The target was the ribonuclease VapC from Pseudomonadota.

Target sequence: MRNILVDTGAIVALIRERDSAHERVVALFASLRGTDQLITTWPVVTECAFVLELHRTAFFDWLLESRVEVVDFDLQAVRSMLEWMKGYRDRQIDFADATLVWLAAARNTDLIVTTDYRDFRTYRLPNRRAFHLLLPEA

Starting minibinder sequence: MLKKKLKKLKKAYRKVAYKMAMYVMKTPNPNKPDPSGLTPEQKEKIFDKKTGQYQKILDKLQKKIDIVEKLLNA

Predicted starting complex, target first:
Amino acid sequence: MRNILVDTGAIVALIRERDSAHERVVALFASLRGTDQLITTWPVVTECAFVLELHRTAFFDWLLESRVEVVDFDLQAVRSMLEWMKGYRDRQIDFADATLVWLAAARNTDLIVTTDYRDFRTYRLPNRRAFHLLLPEA
Amino acid sequence: MLKKKLKKLKKAYRKVAYKMAMYVMKTPNPNKPDPSGLTPEQKEKIFDKKTGQYQKILDKLQKKIDIVEKLLNA
Repeated sequence: MRNILVDTGAIVALIRERDSAHERVVALFASLRGTDQLITTWPVVTECAFVLELHRTAFFDWLLESRVEVVDFDLQAVRSMLEWMKGYRDRQIDFADATLVWLAAARNTDLIVTTDYRDFRTYRLPNRRAFHLLLPEA
Repeated sequence: MLKKKLKKLKKAYRKVAYKMAMYVMKTPNPNKPDPSGLTPEQKEKIFDKKTGQYQKILDKLQKKIDIVEKLLNA
């Protein structure tokens, strides 16, 4: 069983036919195993809802029918996120990205579906390992 | 006529690929009770059979697309 993170860009690209990554994301998600566990965080879901304004109800319908687990976190997790962010003081780290880094550590995984190759390629998990980006670059 | 056929084939391919992705993304669903009584092995067999059916359709469409593209480039 693999724990696979999904970010905002991946989910939006799946839902929006016009997204430049749509076909690549569709192909990737079609290839997943029945045993793969997809995980994300509530900040990611919130970003999706803002981006998908006219498709918002369809997005939540899809989410409720999907096998995506949306993981809660508390202020102890936020402390861990802030500690990780200290290594990136020269950058404006997106909070949703920080929550995904925390979740990767919490679920002992480095697998992610993201369209944000430039940022995720540069991140190092608390155990110093890099993310493995499952979505092929354009 | 060939360009129109290619457009139709690619549209069909994208529709089937999207249906396959949607099936994969909602099956199995750990966020919902499973009233079926099926074992994990039985559920895996059903999943593999269904995804295999989608893949057969995609393969057939891809072969047709390849043929038409070759004719257009000849």

All structures and effects on binding described here were predicted by computation, and none was measured.

The first design made the edit K26D in the binder's first helix, where lysine had rested against target E65. It was predicted to destabilize the complex, so the starting sequence remained the current lead. Aspartate placed a negative charge close to that of E65, and repulsion was the likely cost.

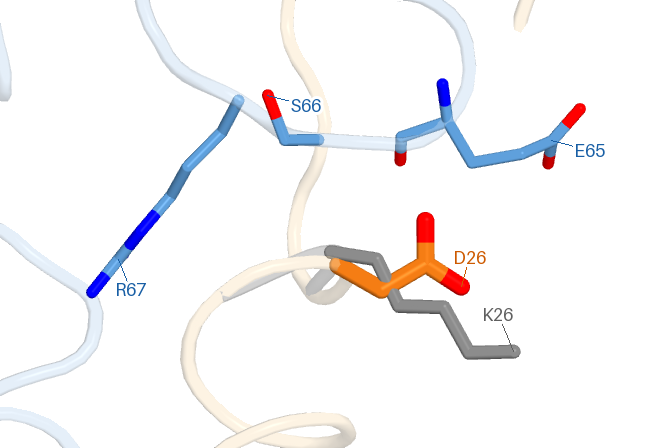
K26D beside target E65, S66 and R67, with the old side chain gray, the new one orange and target residues blue. Each close-up shows one of several predicted models, with close polar atoms joined by dashes; the text goes by what most predictions agree on, which may be fewer bonds.

M25L changed the neighboring methionine, which lay against target F29, L38 and W62 and shared a backbone hydrogen bond with target R67. The edit was predicted to stabilize the complex and was carried forward. Leucine kept all of these but the L38 contact. Binder T27 gained a hydrogen bond to R67, binder N29 switched its bonds from the backbone of target E65 and S66 to that of T35, and binder P30 replaced P28 against target G34. The gain may have come from a less flexible hydrophobic side chain, the rearranged loop, or both.

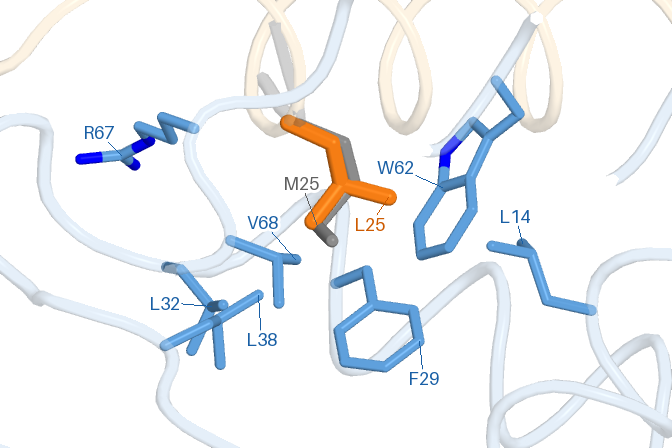
M25L among target F29, L38, W62 and R67.

In the binder's loop, P28Y replaced a proline that only grazed target R67. This design was predicted to destabilize the complex and was set aside. Tyrosine made no better contact. Binder K32 took over a salt bridge to target E65 from K26, while binder T27 and N29 lost their hydrogen bonds to the target, suggesting a loop disturbed for little return.

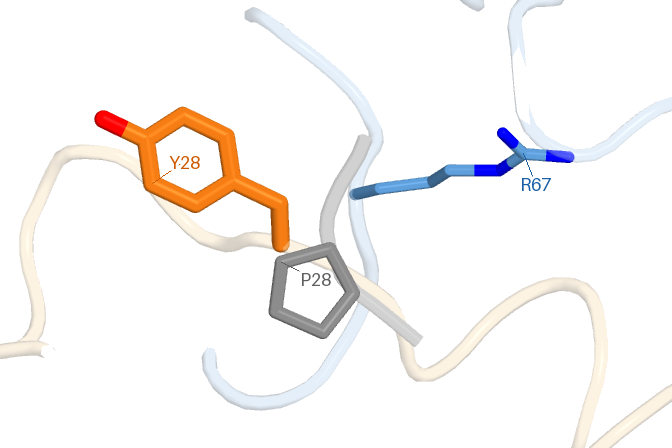
P28Y next to target R67.

T27Y/N29R altered the threonine hydrogen-bonded to target R67 and the asparagine bonded to the backbone of target T35. Together the edits were predicted to destabilize the complex, and neither was kept. Tyrosine hardly reached R67. The new arginine bonded to the backbone of target D36 and lay against T35 and the similarly charged R67, while binder P30 left target G34. Repulsion and lost contacts were both plausible causes, but the edits could not be judged separately.

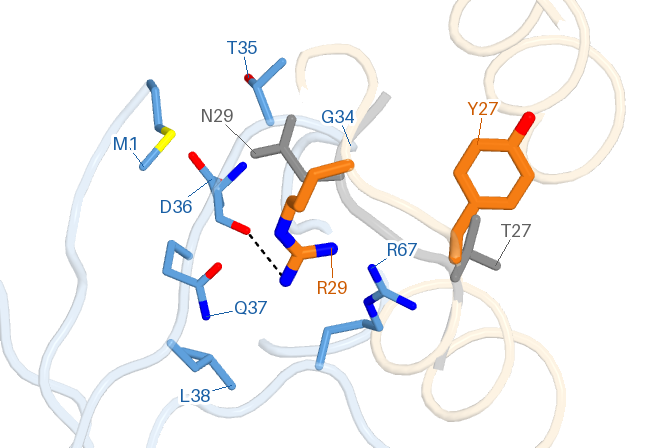
T27Y/N29R with target G34, T35, D36 and R67.

R14M replaced a first-helix arginine that leaned on target E23 and formed a salt bridge with it. Predicted stability was about the same, and the current lead kept arginine. Methionine touched target E23 and V26, so added nonpolar contact may have offset the missing charge pair.

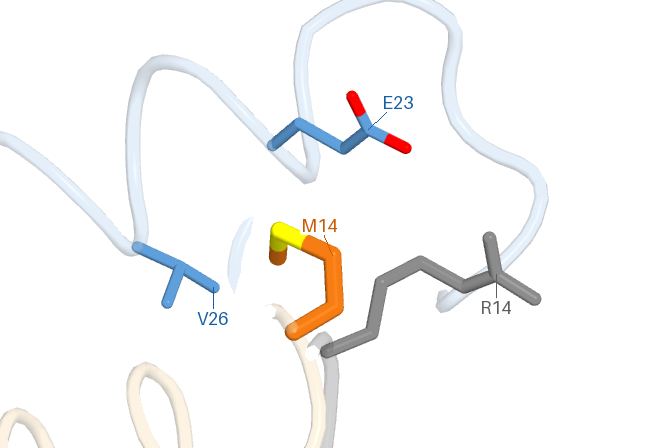
R14M facing target E23 and V26.

P28M/E44L changed the loop proline that brushed target R67 and a second-helix glutamate with no lasting target contact. The pair was predicted to stabilize the complex, and this design became the current lead. M28 reached target Q37 and L38 and made a backbone hydrogen bond to R67, while L44 covered target G34 and T35. Binder N29 traded its bond to T35 for backbone bonds to G34 and R67, and binder K32 settled against R67, though binder V24 and T27 lost their bonds to it. Both new side chains probably helped by adding packing where there had been little, although their shares were not separated here.

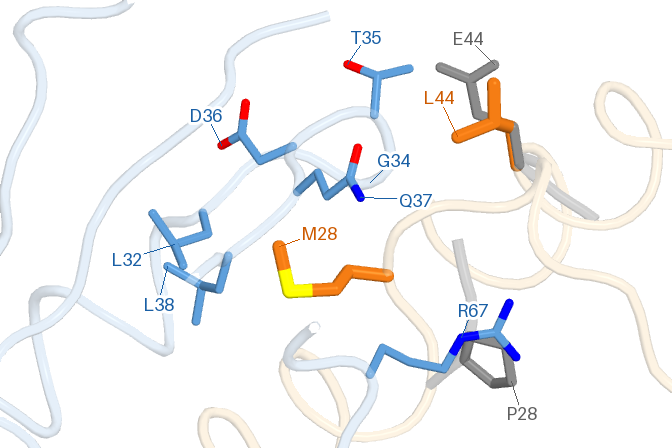
P28M/E44L with target G34, T35, Q37, L38 and R67, the old binder overlaid on the new pose.

L25W put tryptophan in place of the leucine that sat against target F29 and W62 and bonded to the backbone of R67. It was predicted to destabilize the complex severely, and leucine stayed. No reliable binding arrangement emerged, so new contacts could not be assigned. The double ring was probably too large for a site that accepted methionine and leucine.

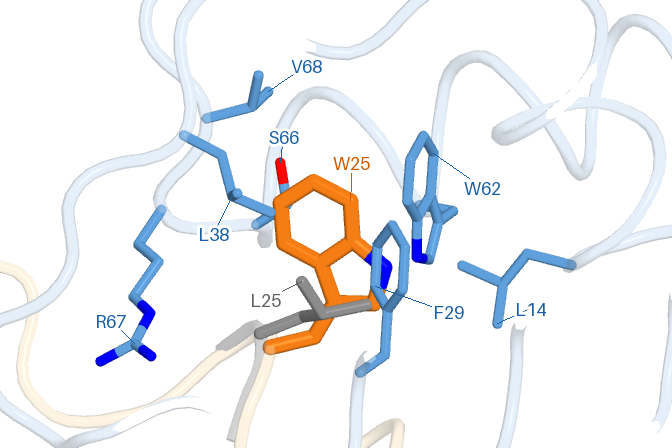
L25W with target F29, L38, W62 and R67.

M22D exchanged a first-helix methionine that touched target L14 and W62. The edit was predicted to destabilize the complex and was dropped. Aspartate found no steady partner, and binder L25 also lost contact with W62. A short, charged side chain likely could neither cover this hydrophobic patch nor afford to shed its water there.

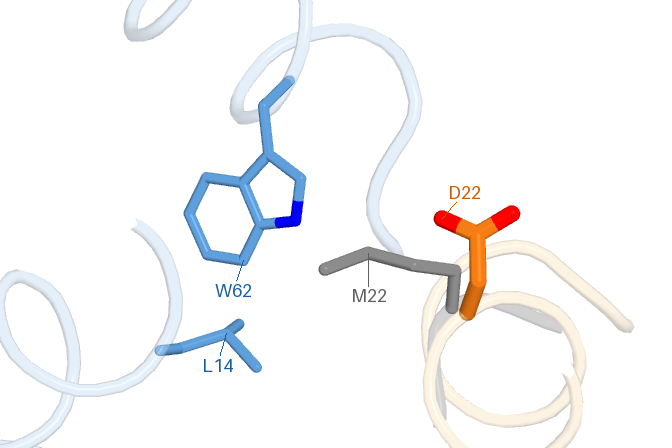
M22D opposite target L14 and W62.

The loop proline changed by P30K had only skimmed target G34 and T35. Lysine was predicted to destabilize the complex, leaving the current lead in place. It lay against target Q37, but binder N29 lost its backbone bond to target R67 and binder K32 lost its contact there. The new packing apparently did not repay the looser hold on R67.

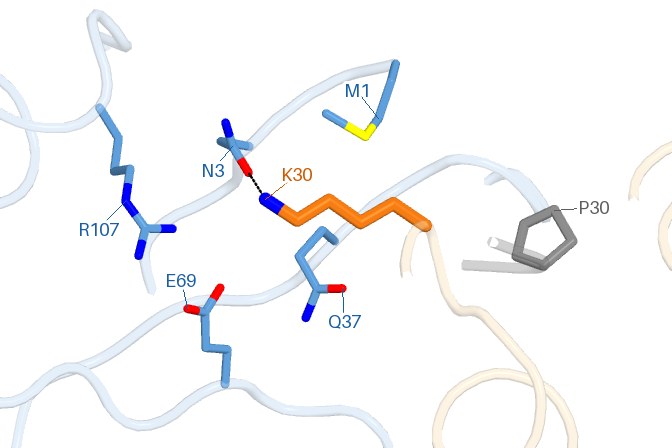
P30K near target M1, N3, Q37, E69 and R107, the old binder overlaid on the new pose.

L44S replaced the second-helix leucine that covered target G34 and T35. This was predicted to destabilize the complex, so leucine was retained. The small, polar serine made no persistent target contact. Because only this position changed, the result supported the inference that L44 contributed useful packing of its own.

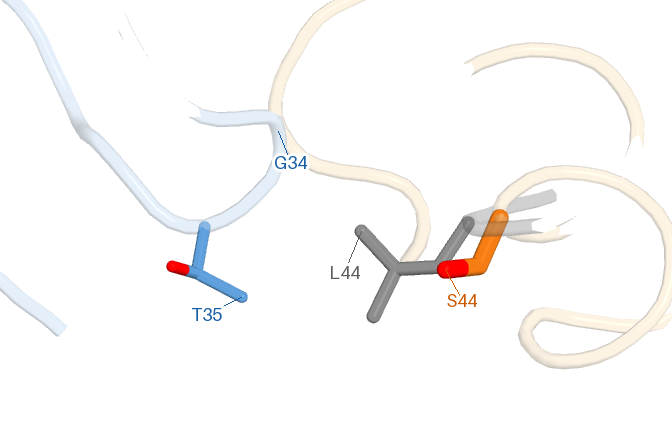
L44S across from target G34 and T35.

R14K/L25I changed both the arginine paired with target E23 and the leucine seated on target F29 and W62. The design left predicted stability essentially unchanged and was not adopted. Lysine preserved the salt bridge, while isoleucine kept the aromatic contacts and the backbone bond with target R67 and also touched S66. Each seemed a workable substitute, although opposing effects could have cancelled.

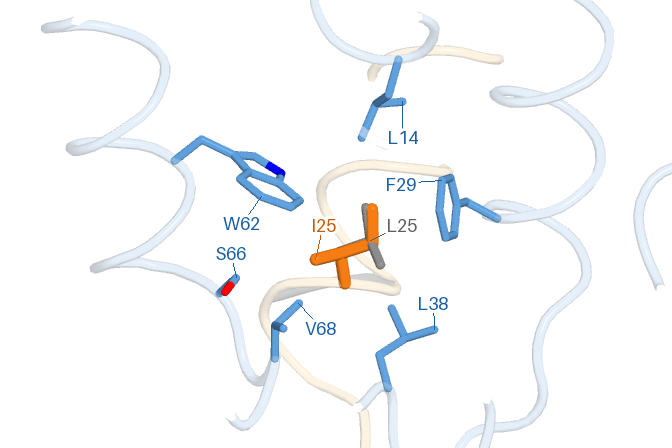
L25I among target F29, W62 and S66.

M22E returned to the methionine lying against target L14 and W62. Glutamate was predicted to destabilize the complex greatly and was discarded. It held no steady contact, and the binder shifted on the target. Binder M28 lost target L38 and its bond to R67, while binder N29 came against R67 but lost its backbone bond with target G34. Since the longer acid did not rescue what aspartate had lost, charge on a hydrophobic patch was a likelier problem than reach.

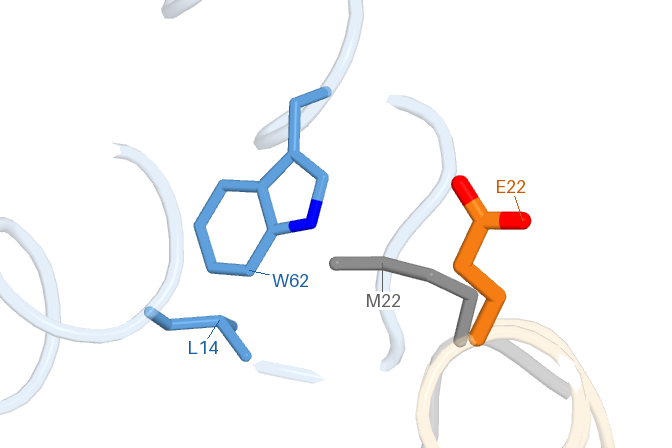
M22E opposite target L14 and W62.

N29D edited the loop asparagine that made backbone hydrogen bonds with target G34 and R67. The change was predicted to destabilize the complex, and the current lead stood. Aspartate kept both bonds, so the contacts did not explain the result.

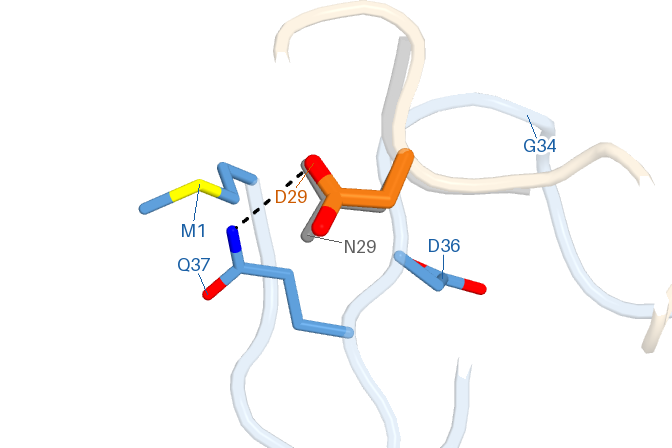
N29D with target M1, G34, D36 and Q37.

P30V revisited the proline in glancing contact with target G34 and T35. Valine was predicted to stabilize the complex and entered the current lead. It rested on G34 and formed a backbone-to-backbone hydrogen bond with it. Binder N29 gained a similar bond with target D36, although binder K43 came near the like charge of target R67. Unlike proline, valine has a backbone NH to donate. Lysine has one too and had not helped, so valine's compact, branched shape probably mattered as well.

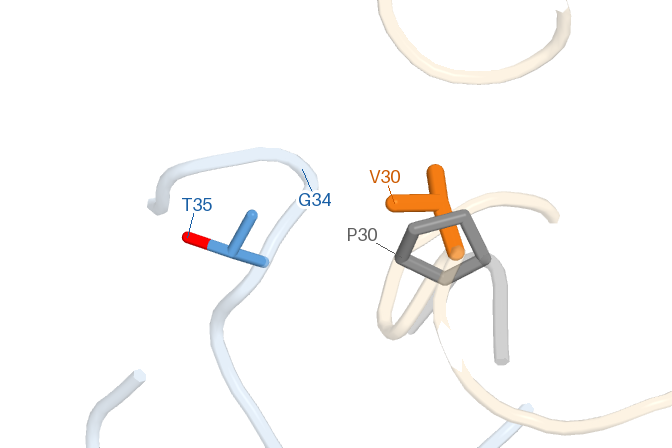
P30V beside target G34 and T35.

Y18V removed a first-helix aromatic ring that touched target H22 and V26. There was little predicted effect on stability, and tyrosine was kept. Valine retained only V26, while binder M28 gained contact with target L32 and D36. Either the H22 contact was worth little or the added loop packing made up for it.

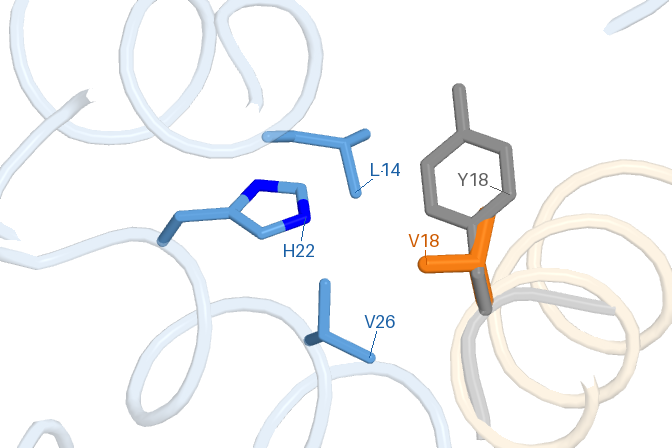
Y18V with target L14, H22 and V26.

M20L swapped a first-helix methionine that rested on target A30. It was predicted neither to stabilize nor to destabilize the complex appreciably, so the current lead was unchanged. Leucine touched the same alanine. Binder K26 gained contact with target E65 and binder M28 with target L32 and D36, while binder N29 lost a hydrogen bond to target Q37. Either hydrophobic side chain appeared sufficient to cover A30.

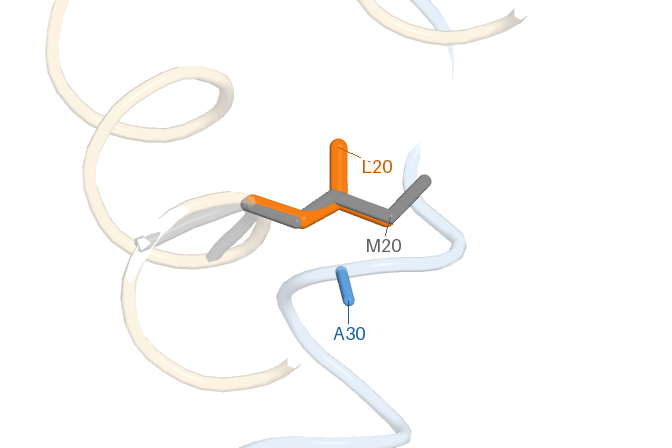
M20L next to target A30.

V24F enlarged a first-helix valine in contact with target A30 and L32. The design was predicted to destabilize the complex and was not carried forward. Phenylalanine spread across target F29, L32, R33, D36 and L38, and binder M28 reached target V68, but binder M22 lost target W62. Despite its wider contact, the ring may have pushed the helix out of its fit on the hydrophobic patch.

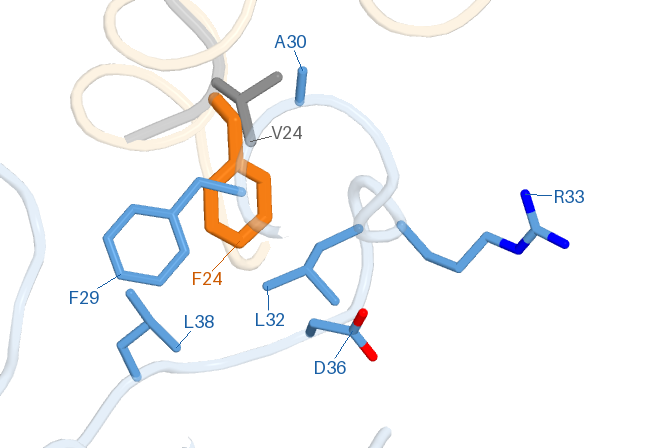
V24F among target F29, A30, L32, R33, D36 and L38.

V30F replaced the loop valine that lay on target G34 and bonded to its backbone. Phenylalanine was predicted to destabilize the complex, and valine remained. The ring touched target G34 and T35, but the backbone bond disappeared and binder L44 lost both of those residues. Although binder M28 gained target L32 and D36, the ring seemed to compete with L44 for the same surface.

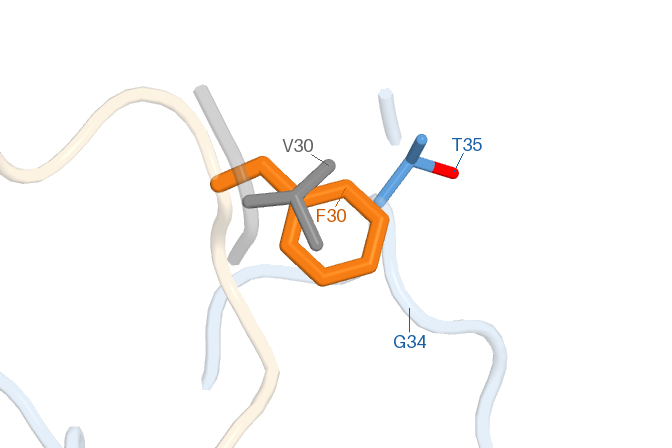
V30F beside target G34 and T35.

The best design overall carried M25L/P28M/P30V/E44L, which together were predicted to stabilize the complex greatly relative to the start, with a confidently modelled interface.

Final sequence: MLKKKLKKLKKAYRKVAYKMAMYVLKTMNVNKPDPSGLTPEQKLKIFDKKTGQYQKILDKLQKKIDIVEKLLNA

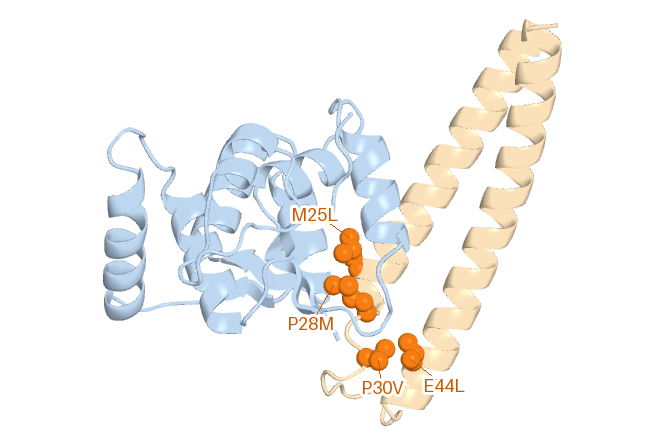
The whole final complex, with the target pale blue, the binder pale orange and side chains that differ from the start as orange spheres.

The predictions favored a binder that laid moderately sized hydrophobic side chains from its first helix on target L14, V26, F29, A30 and W62. That meant methionine at binder position 22, valine at 24 and leucine, or perhaps isoleucine, at 25, alongside the unedited A21. Binder positions 14, 18 and 20 were more tolerant, and the salt bridge to target E23 appeared replaceable.

Along target G34 to L38 and at R67, the predictions favored backbone hydrogen bonds supported by close packing. In the binder, these came from methionine at 28, asparagine at 29 and valine at 30, with leucine at 44 and the unedited F47 covering the target loop from the second helix. The binder edits to avoid were, above all, glutamate at 22 and tryptophan at 25. The predictions also disfavored aspartate at 22, 26 or 29, the aromatic rings tried at 24, 28 and 30, lysine at 30, serine at 44 and the pair T27Y/N29R. A larger side chain tended not to help when it cost its neighbors their contacts.